Nanobody side chains at the surface of an EthD family reductase

The target is an EthD family reductase from the Terrabacteria group: MIRLTVLYNLPPGSDEQEFLRWRLGEHQESNASRPAVLRTDFGQVSESPLPGKGRAPNALPFRFMTVAEYDTREEFEHSFYDEGRQAVLAEDVKRISDAVFLVTEILTETDNRK

The starting nanobody, numbered sequentially like the target, is: DVQLVESGGGLVQPGGSLRLSCAASGFTIRNALMSWFRQAPGKEREFIGAIEPRRGITYYAVSEKGRFTISRDNSKNTLYLQMNSLRPEDTAVYYCAANAAPRGSRRRRFFNYWGQGTLVTVSS

Computed backbone of the complex, before any changes:
């Protein structure tokens, strides 16, 4: 399983409530429709806890995180590196700042949701 | 088999309009990411815009505001590009592209497909 993780902020002066309306509505449905995606989620980073240290004192390096999961490397590459998809992503990236894109091969997992 | 066939290219005067069509077969365009690109001689291929699956949200990368409009007709399995206020710098081969799952696939696997292109010439 391949996991794409995108960590990011909004540009200074952005209207966060307006961004969230778009991100939680129309854009989440768009992300869920993207070719080969098995699941996707979006979250707001609220803290960076350290064991025994309490809450992180100040600004976190990233405000938001998006995750998308694909069955295989091949399916990820056919979807993500499609030229049309890449161009659409480039337009989406204009809405955000400090974006980091991480591609992870999931080596092991446990699912206790039953 | 998947096939994309562009049509509607030709010679047009500056300021004119042209509508390009891309007839798709072997997959359902409503379930695909459909895109338009163009390539002028000696230049890199340039993204024009895309229409996403199902809801059909459109994206445009062309800097000219509102000159180009992407649409699709799901009943005809056809993608369109309406180009208005054409300029000599719009002269290029225009390509239809798809990220789509072939009809009859055992798994819903998406592949990249390209048409052969249609030439648009804007000349005074």
């Amino acid at each position: 399983m391949i996991r794409l993780t995108v960590l990011y902020n909004l540009p200074p002066g952005s209207d966060e409530q307006e961004f969230l309306r778009w991100r939680l509505g129309e854009h989440q449905e768009s992300n869920a429709s993207r070719p080969a995606v098995l699941r996707t989620d979006f979250g707001q980073v609220s803290e960076s806890p350290l064991p025994g240290k309490g809450r992180a004192p100040n600004a976190l390096p990233f405000r938001f995180m998006t995750v998308a999961e694909y069955d295989t490397r091949e399916e990820f590459e056919h979807s993500f590196y499609d030229e049309g998809r890449q161009a659409v992503l480039a337009e989406d990236v204009k809405r955000i700042s400090d974006a980091v894109f991480l591609v992870t091969e999931i080596l092991t997992e446990t699912d206790n949701r039953k | 088999d998947v096939q994309l066939v562009e049509s509607g290219g030709g010679l047009v005067q500056p300021g004119g309009s042209l509508r390009l069509s891309c007839a798709a077969s072997g997959f359902t365009i409503r379930n695909a990411l459909m895109s338009w690109f163009r390539q002028a001689p000696g230049k890199e291929r340039e993204f024009i815009g895309a229409i996403e699956p199902r809801r059909g949200i459109t994206y445009y990368a062309v800097s000219e505001k509102g000159r180009f409009t992407i649409s699709r007709d799901n009943s005809k399995n056809t993608l369109y590009l309406q180009m208005n206020s054409l300029r000599p710098e719009d002269t290029a081969v225009y390509y239809c592209a798809a990220n789509a799952a072939p009809r009859g696939s055992r798994r819903r696997r998406f592949f990249n497909y390209w048409g052969q292109g249609t030439l648009v010439t804007v000349s005074s």

Every structure and outcome here reflects how a prediction model sees the interface, and none comes from a lab measurement.

Q: Are the nanobody swaps P53L and N112R harmful or helpful?

A: Very harmful, apparently, in the prediction. In the starting binder, P53 in CDR2 grazes target S33, and N112 in CDR3 rests against target D82. The variant has no reliable binding pose. Arginine might seem a natural partner for aspartate, but its bulk may not fit, and losing the proline could also reshape CDR2.

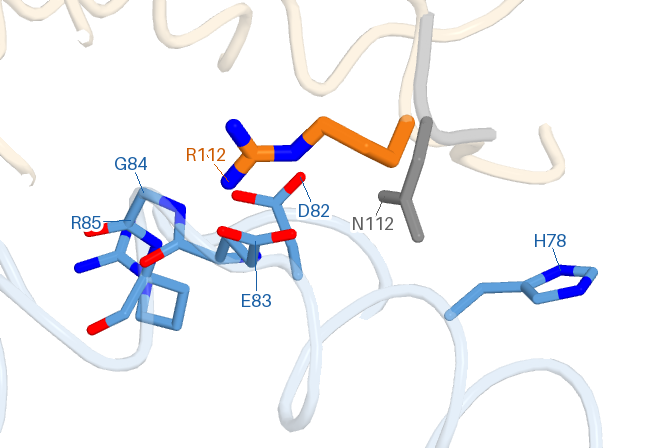
N112R is overlaid on the starting pose near target H78 and D82, with the old side chain gray, the new one orange and target residues blue. In every panel, a dashed line is a polar contact in that particular model; the discussion ignores those that don't recur across predictions.

Q: Real talk, are E52D and R55D bad news for binding?

A: Yes, predicted binding suffers badly. Binder E52 forms salt bridges with target R34 and R85 and a hydrogen bond with target S30, while binder R55 pairs with target E29. The variant cannot be placed with confidence. Plausibly D52 is too short to reach its partners, or D55 repels the target glutamate.

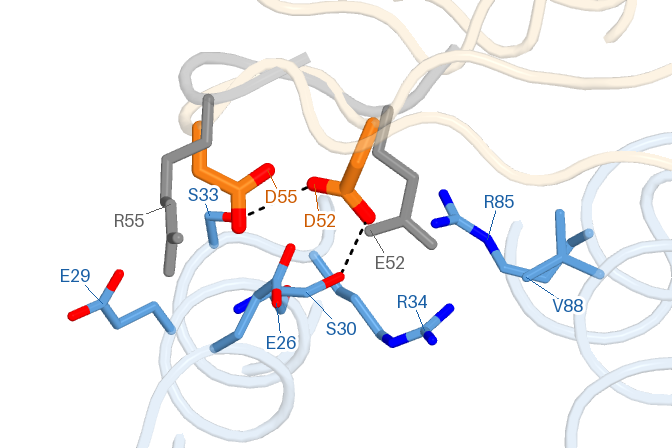
E52D and R55D are shown with target E29, S30, R34 and R85.

Q: Is the variant with L33V, N99Y and R107K predicted to be the better binder?

A: No, predicted far worse, with no dependable pose. Binder L33 lies against target G84 and R85, and binder R107 pairs with target D71. Binder N99 touches target P35 and D82 and hydrogen bonds to the target's H78 backbone. Tyrosine may be too large there, though any of the swaps could be responsible.

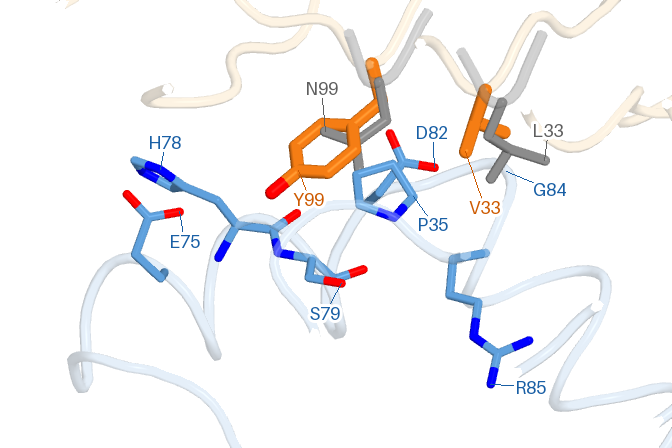
N99Y and L33V appear among target H78, D82, G84 and R85.

Q: Are R54N, R55L and Y59N harmful or helpful?

A: Neither, apparently: predicted binding is about the same. Binder position 54 still brushes target S33, and position 59 still meets target V88. Binder L55 stays against target E29 without the salt bridge, which suggests that this charge pair is dispensable. The starting design remains the current lead.

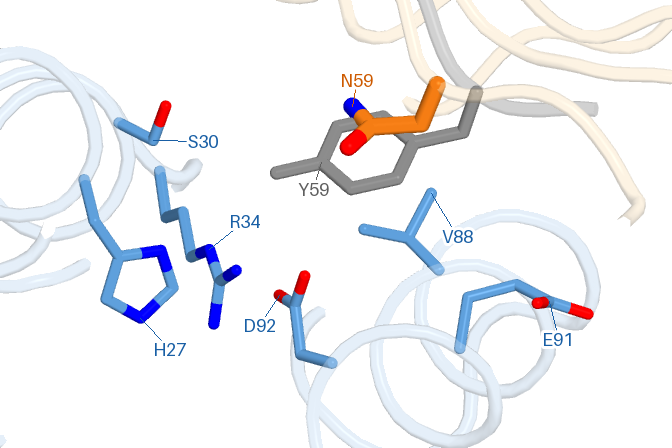
Y59N is shown near target V88, E91 and D92.

Q: Are S35F and R109Q bad news for binding?

A: Yes, modelled binding drops sharply, and no convincing pose emerges. Binder S35 only skims target G84, and a phenyl ring may need more room than that spot offers. Glutamine also cannot keep the salt bridge from binder R109 to target E75, but this trial does not show whether that matters.

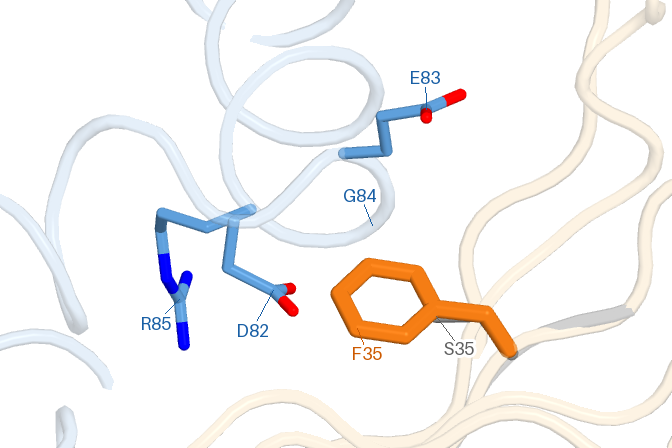
S35F is overlaid on the earlier pose beside target E83, G84 and R85.

Q: Are I57Y and N99H predicted to make a better binder?

A: No, predicted much worse, and the placement becomes uncertain. Binder I57 sits against target E26 and S30, while binder N99 bonds to the target's H78 backbone. Both swaps introduce rings, which may crowd the target helices or spoil that bond's geometry.

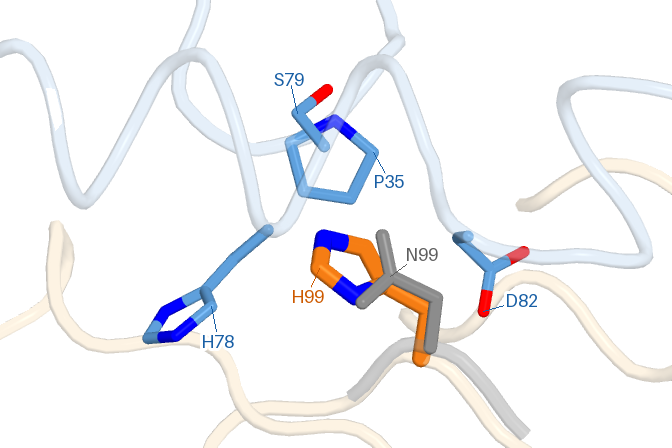
N99H appears with target P35, H78, S79 and D82.

Q: Are R55Y and N99K harmful or helpful?

A: Strongly harmful, the prediction suggests, leaving no trustworthy pose. Tyrosine gives up the charge facing target E29, but so did the tolerated leucine. Suspicion therefore leans toward binder K99, which may be too long to reproduce asparagine's bond to the target backbone, despite the acidic target D82 nearby.

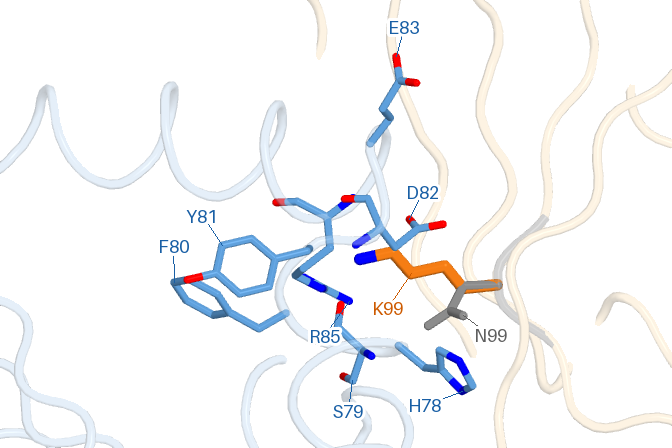
N99K is superimposed on the earlier pose near target H78, S79 and D82.

Q: Do R55K and F111Y spell bad news for binding?

A: Yes, predicted binding suffers greatly. Binder R55 pairs with target E29, and binder F111 leans on target H78. Lysine keeps the charge and tyrosine keeps the ring, yet the variant finds no clear pose. The contacts do not explain this.

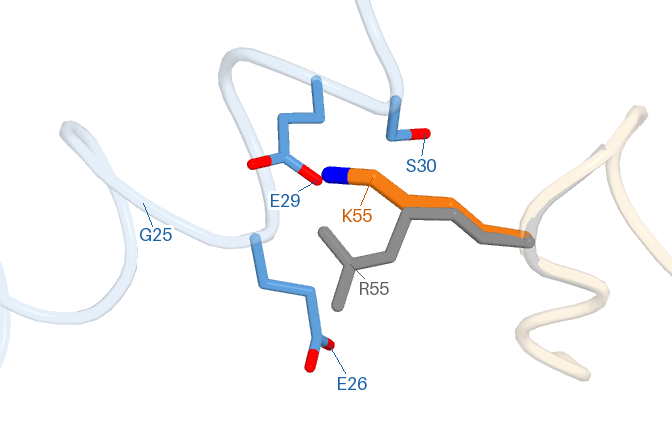
R55K is laid onto the earlier pose beside target E26, E29 and S30.

Q: Is the variant with R103E and F110I predicted to be the better binder?

A: Yes, predicted better, and it becomes the current lead. Binder I110 keeps phenylalanine's contacts with target P35 and A36, adds packing against target H78, and makes backbone hydrogen bonds to target E75 and H78. Binder N99 loses touch with target P35. The smaller, branched side chain may let CDR3 settle closer. Binder position 103 has no lasting target contact before or after, though its charge reversal could contribute.

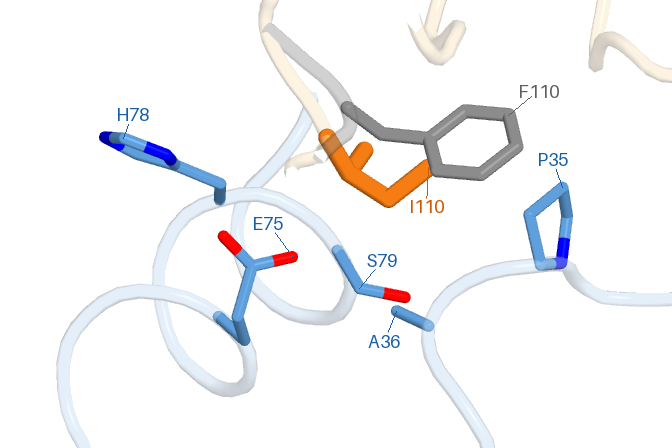
F110I is shown with target P35, A36, E75 and H78.

Q: On this new lead, are R54S, I57K and N112R harmful or helpful?

A: Very harmful, going by the prediction. The original residues contact target S33, E26 and D82, respectively, and the variant has no credible pose. Placing positive charges near acids is evidently not enough. Binder R112 again accompanies a large loss, though never as a lone swap.

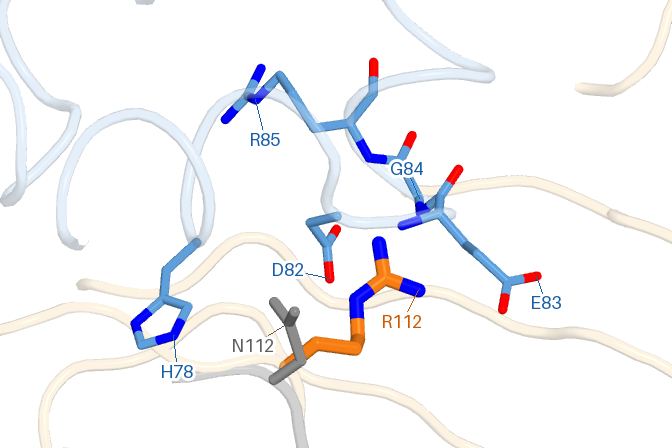
N112R is overlaid on the earlier pose near target H78, D82 and E83.

Q: Real talk, are E52K and N99A bad news?

A: Yes, expected binding falls steeply, and the pose is unresolved. Lysine puts a positive charge where binder E52 paired with target R85, which probably causes repulsion. Alanine removes the amide that bonded to the target's H78 backbone, so avoiding bulk at binder position 99 may not suffice.

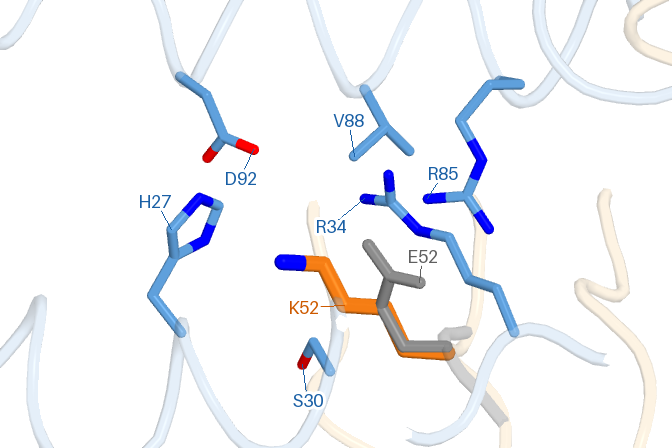
E52K is laid onto the earlier pose among target S30, R34 and R85.

Q: Are E52N, R108Q and R109N predicted to make a better binder?

A: No, predicted far worse. Binder N52 hydrogen bonds to target S30 but lacks the salt bridge to target R85. Binder position 108 trades a bond to the target's V37 backbone for packing against target E75, which binder N109 now hardly reaches. Also gone are binder R107's bridge to target D71 and binder I110's backbone bond to target E75. Removing these charges together may cost too much attraction.

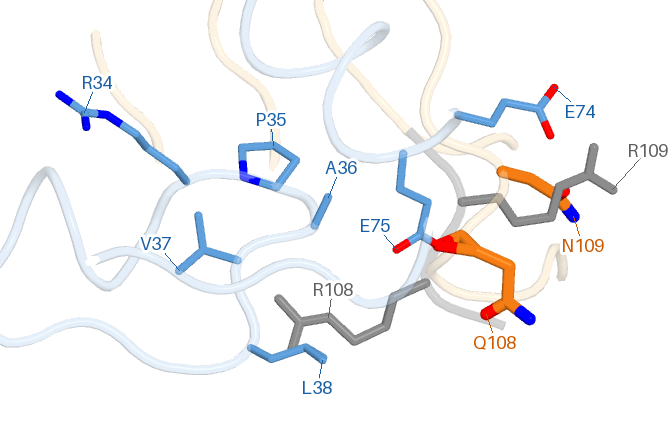
R108Q and R109N appear with target V37, L38 and E75.

Q: Are Y59W and A98K harmful or helpful?

A: Severely harmful, as modelled, with no reliable placement. In the current lead, binder Y59 lies against target V88 and D92 and hydrogen bonds to the latter. Tryptophan is larger and lacks the hydroxyl. Binder A98 scarcely meets target D82, and a long lysine might disturb the base of CDR3.

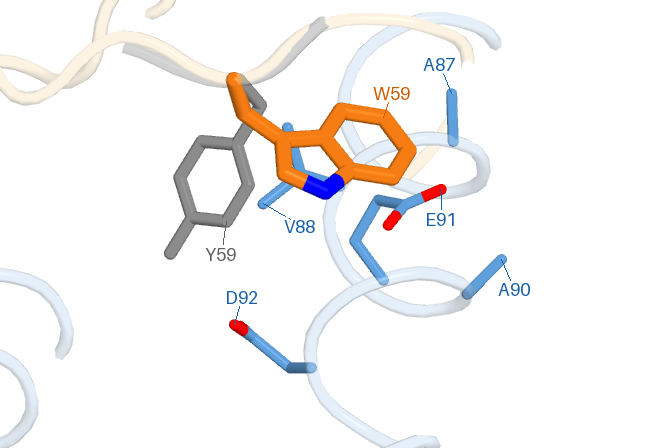
Y59W is superimposed on the earlier pose near target V88, E91 and D92.

Q: Are R109E and N112Y bad news for binding?

A: Yes, computed binding suffers heavily, and no firm pose remains. Binder R109 rests against target E75, so glutamate brings like charges together. Tyrosine puts a large ring where binder N112 meets target D82. This trial alone cannot separate charge from crowding.

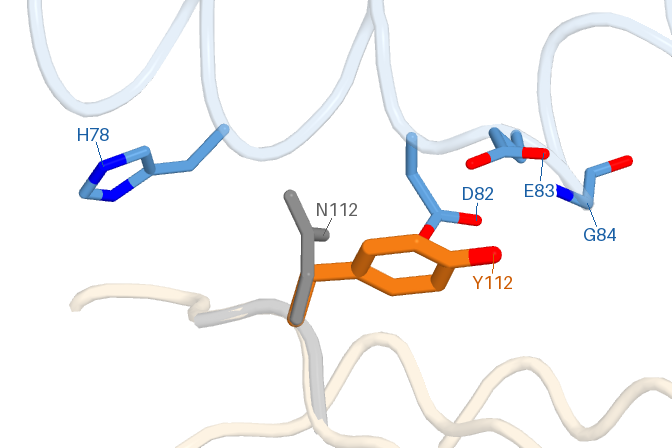
N112Y is overlaid on the earlier pose beside target H78, D82 and E83.

Q: Is the variant with R54G, R109E and N112G predicted to be the better binder?

A: Yes, predicted better, and all three swaps join the current lead. The new residues only graze target S33, E75 and D82, respectively. Binder R108 gains packing against target L38 and D71, while binder R107 exchanges its bridge to target D71 for contact with target P35. Binder I110 loses its backbone bond to target E75. Glycine may give CDR3 freedom to rearrange. Since E109 is tolerated here, tyrosine looks the likelier problem in the previous trial.

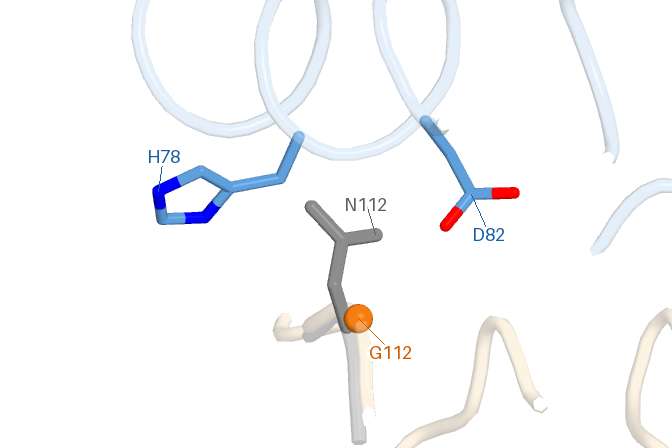
N112G is shown with target H78 and D82.

Q: Are E52D and N99Y harmful or helpful?

A: Very harmful, apparently, with no convincing predicted pose. Binder E52 now engages target S30, R34 and R85, and binder N99 hydrogen bonds to target D82 as well as the target's H78 backbone. Such polar networks depend on reach, so a shorter acid or a bulky ring could upset them.

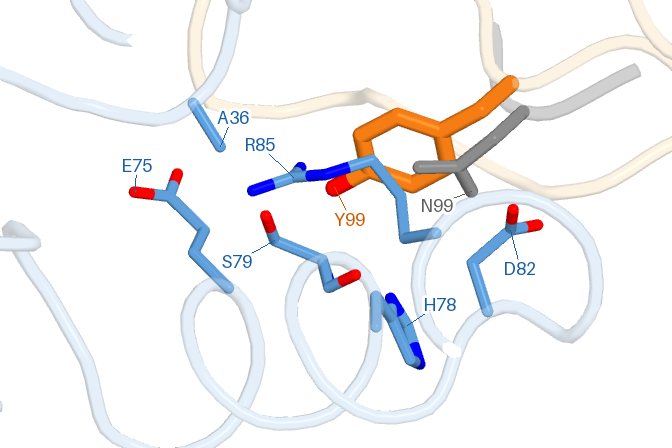
N99Y appears among target H78, S79, D82 and R85.

Q: Do G54E and R108Q mean bad news for binding?

A: Yes, predicted binding is far weaker, and the pose is uncertain. Binder G54 merely brushes target S33. Binder R108, however, stretches along target A36 and L38 and forms salt bridges with target D71 and E75. Shorter, neutral glutamine cannot supply those bridges, making it the likelier cause.

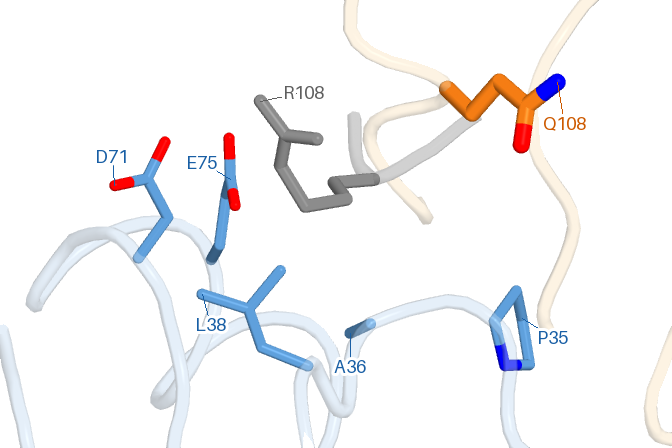
R108Q is laid onto the earlier pose near target A36, L38, D71 and E75.

Q: Are L33K, E52W and E109N predicted to make a better binder?

A: No, predicted much worse, without a dependable pose. Binder K33 brings positive charge toward target R85, while binder W52 removes the acid that paired with target R34 and R85. Both seem ill suited to this basic patch. Binder E109 has little contact with target E75 to lose.

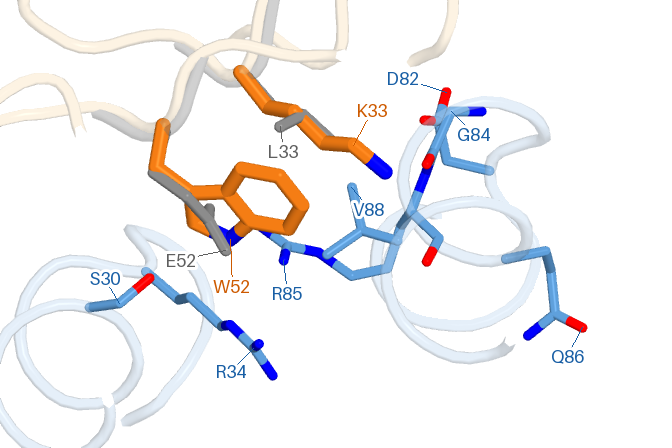
E52W and L33K are overlaid on the earlier pose with target R34, G84 and R85.

Q: Are N31D and F111Y harmful or helpful?

A: Helpful, apparently: predicted binding improves, and both swaps are kept. Binder position 31 in CDR1 still skims target P35, binder Y111 still leans on target H78, and binder P53 loses its packing against target S33. These contacts do not account for the gain. Tyrosine is acceptable here, so its earlier poor showing may reflect R55K or the different surrounding sequence.

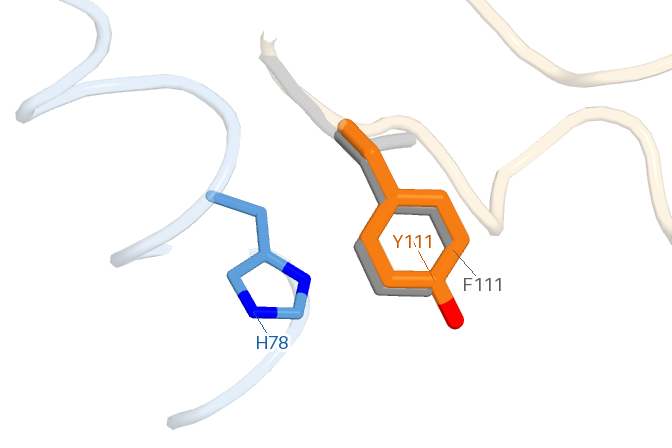
F111Y is shown beside target H78.

The best design overall carries N31D, R54G, R103E, R109E, F110I, Y at position 111 from F111Y, and N112G. It is predicted to be far better than the start, with moderate confidence in its interface. Its sequence is: DVQLVESGGGLVQPGGSLRLSCAASGFTIRDALMSWFRQAPGKEREFIGAIEPGRGITYYAVSEKGRFTISRDNSKNTLYLQMNSLRPEDTAVYYCAANAAPEGSRRREIYGYWGQGTLVTVSS

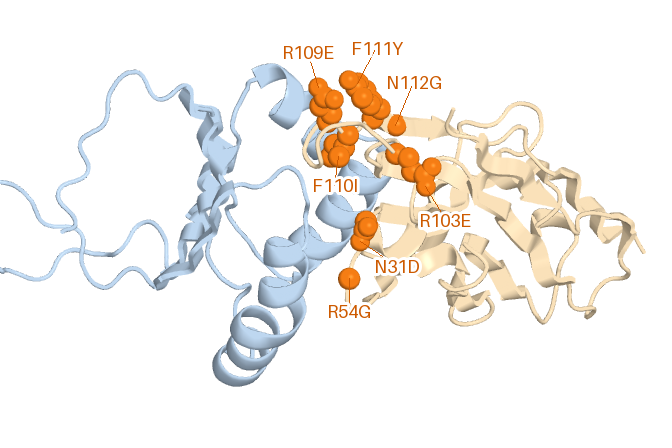
The whole final complex shows the target in pale blue, the binder in pale orange and the side chains that differ from the start as orange spheres.

For this target, the predictions favor a binder with glutamate at 52 to reach target R34 and R85, asparagine at 99 to bond with target D82 and the H78 backbone, and arginine at 108 to pair with target D71 and E75. Every variant replacing one of these fares far worse, although swaps always come in groups, so individual roles remain inferences.

They also favor a branched hydrophobic residue at binder 110 against target P35, H78 and S79, an aromatic ring at 111, and little bulk at 112. Binder L33 and the untested framework residues F37, R45, F47 and W114 cover the target helix around E83 to A87. Binder positions 55 and 59 tolerate some change, and 109 need not be positive. The predictions argue against large side chains at binder 99 or 112, positive charge facing target R85, and assuming that a similar residue or a nearby opposite charge guarantees a fit.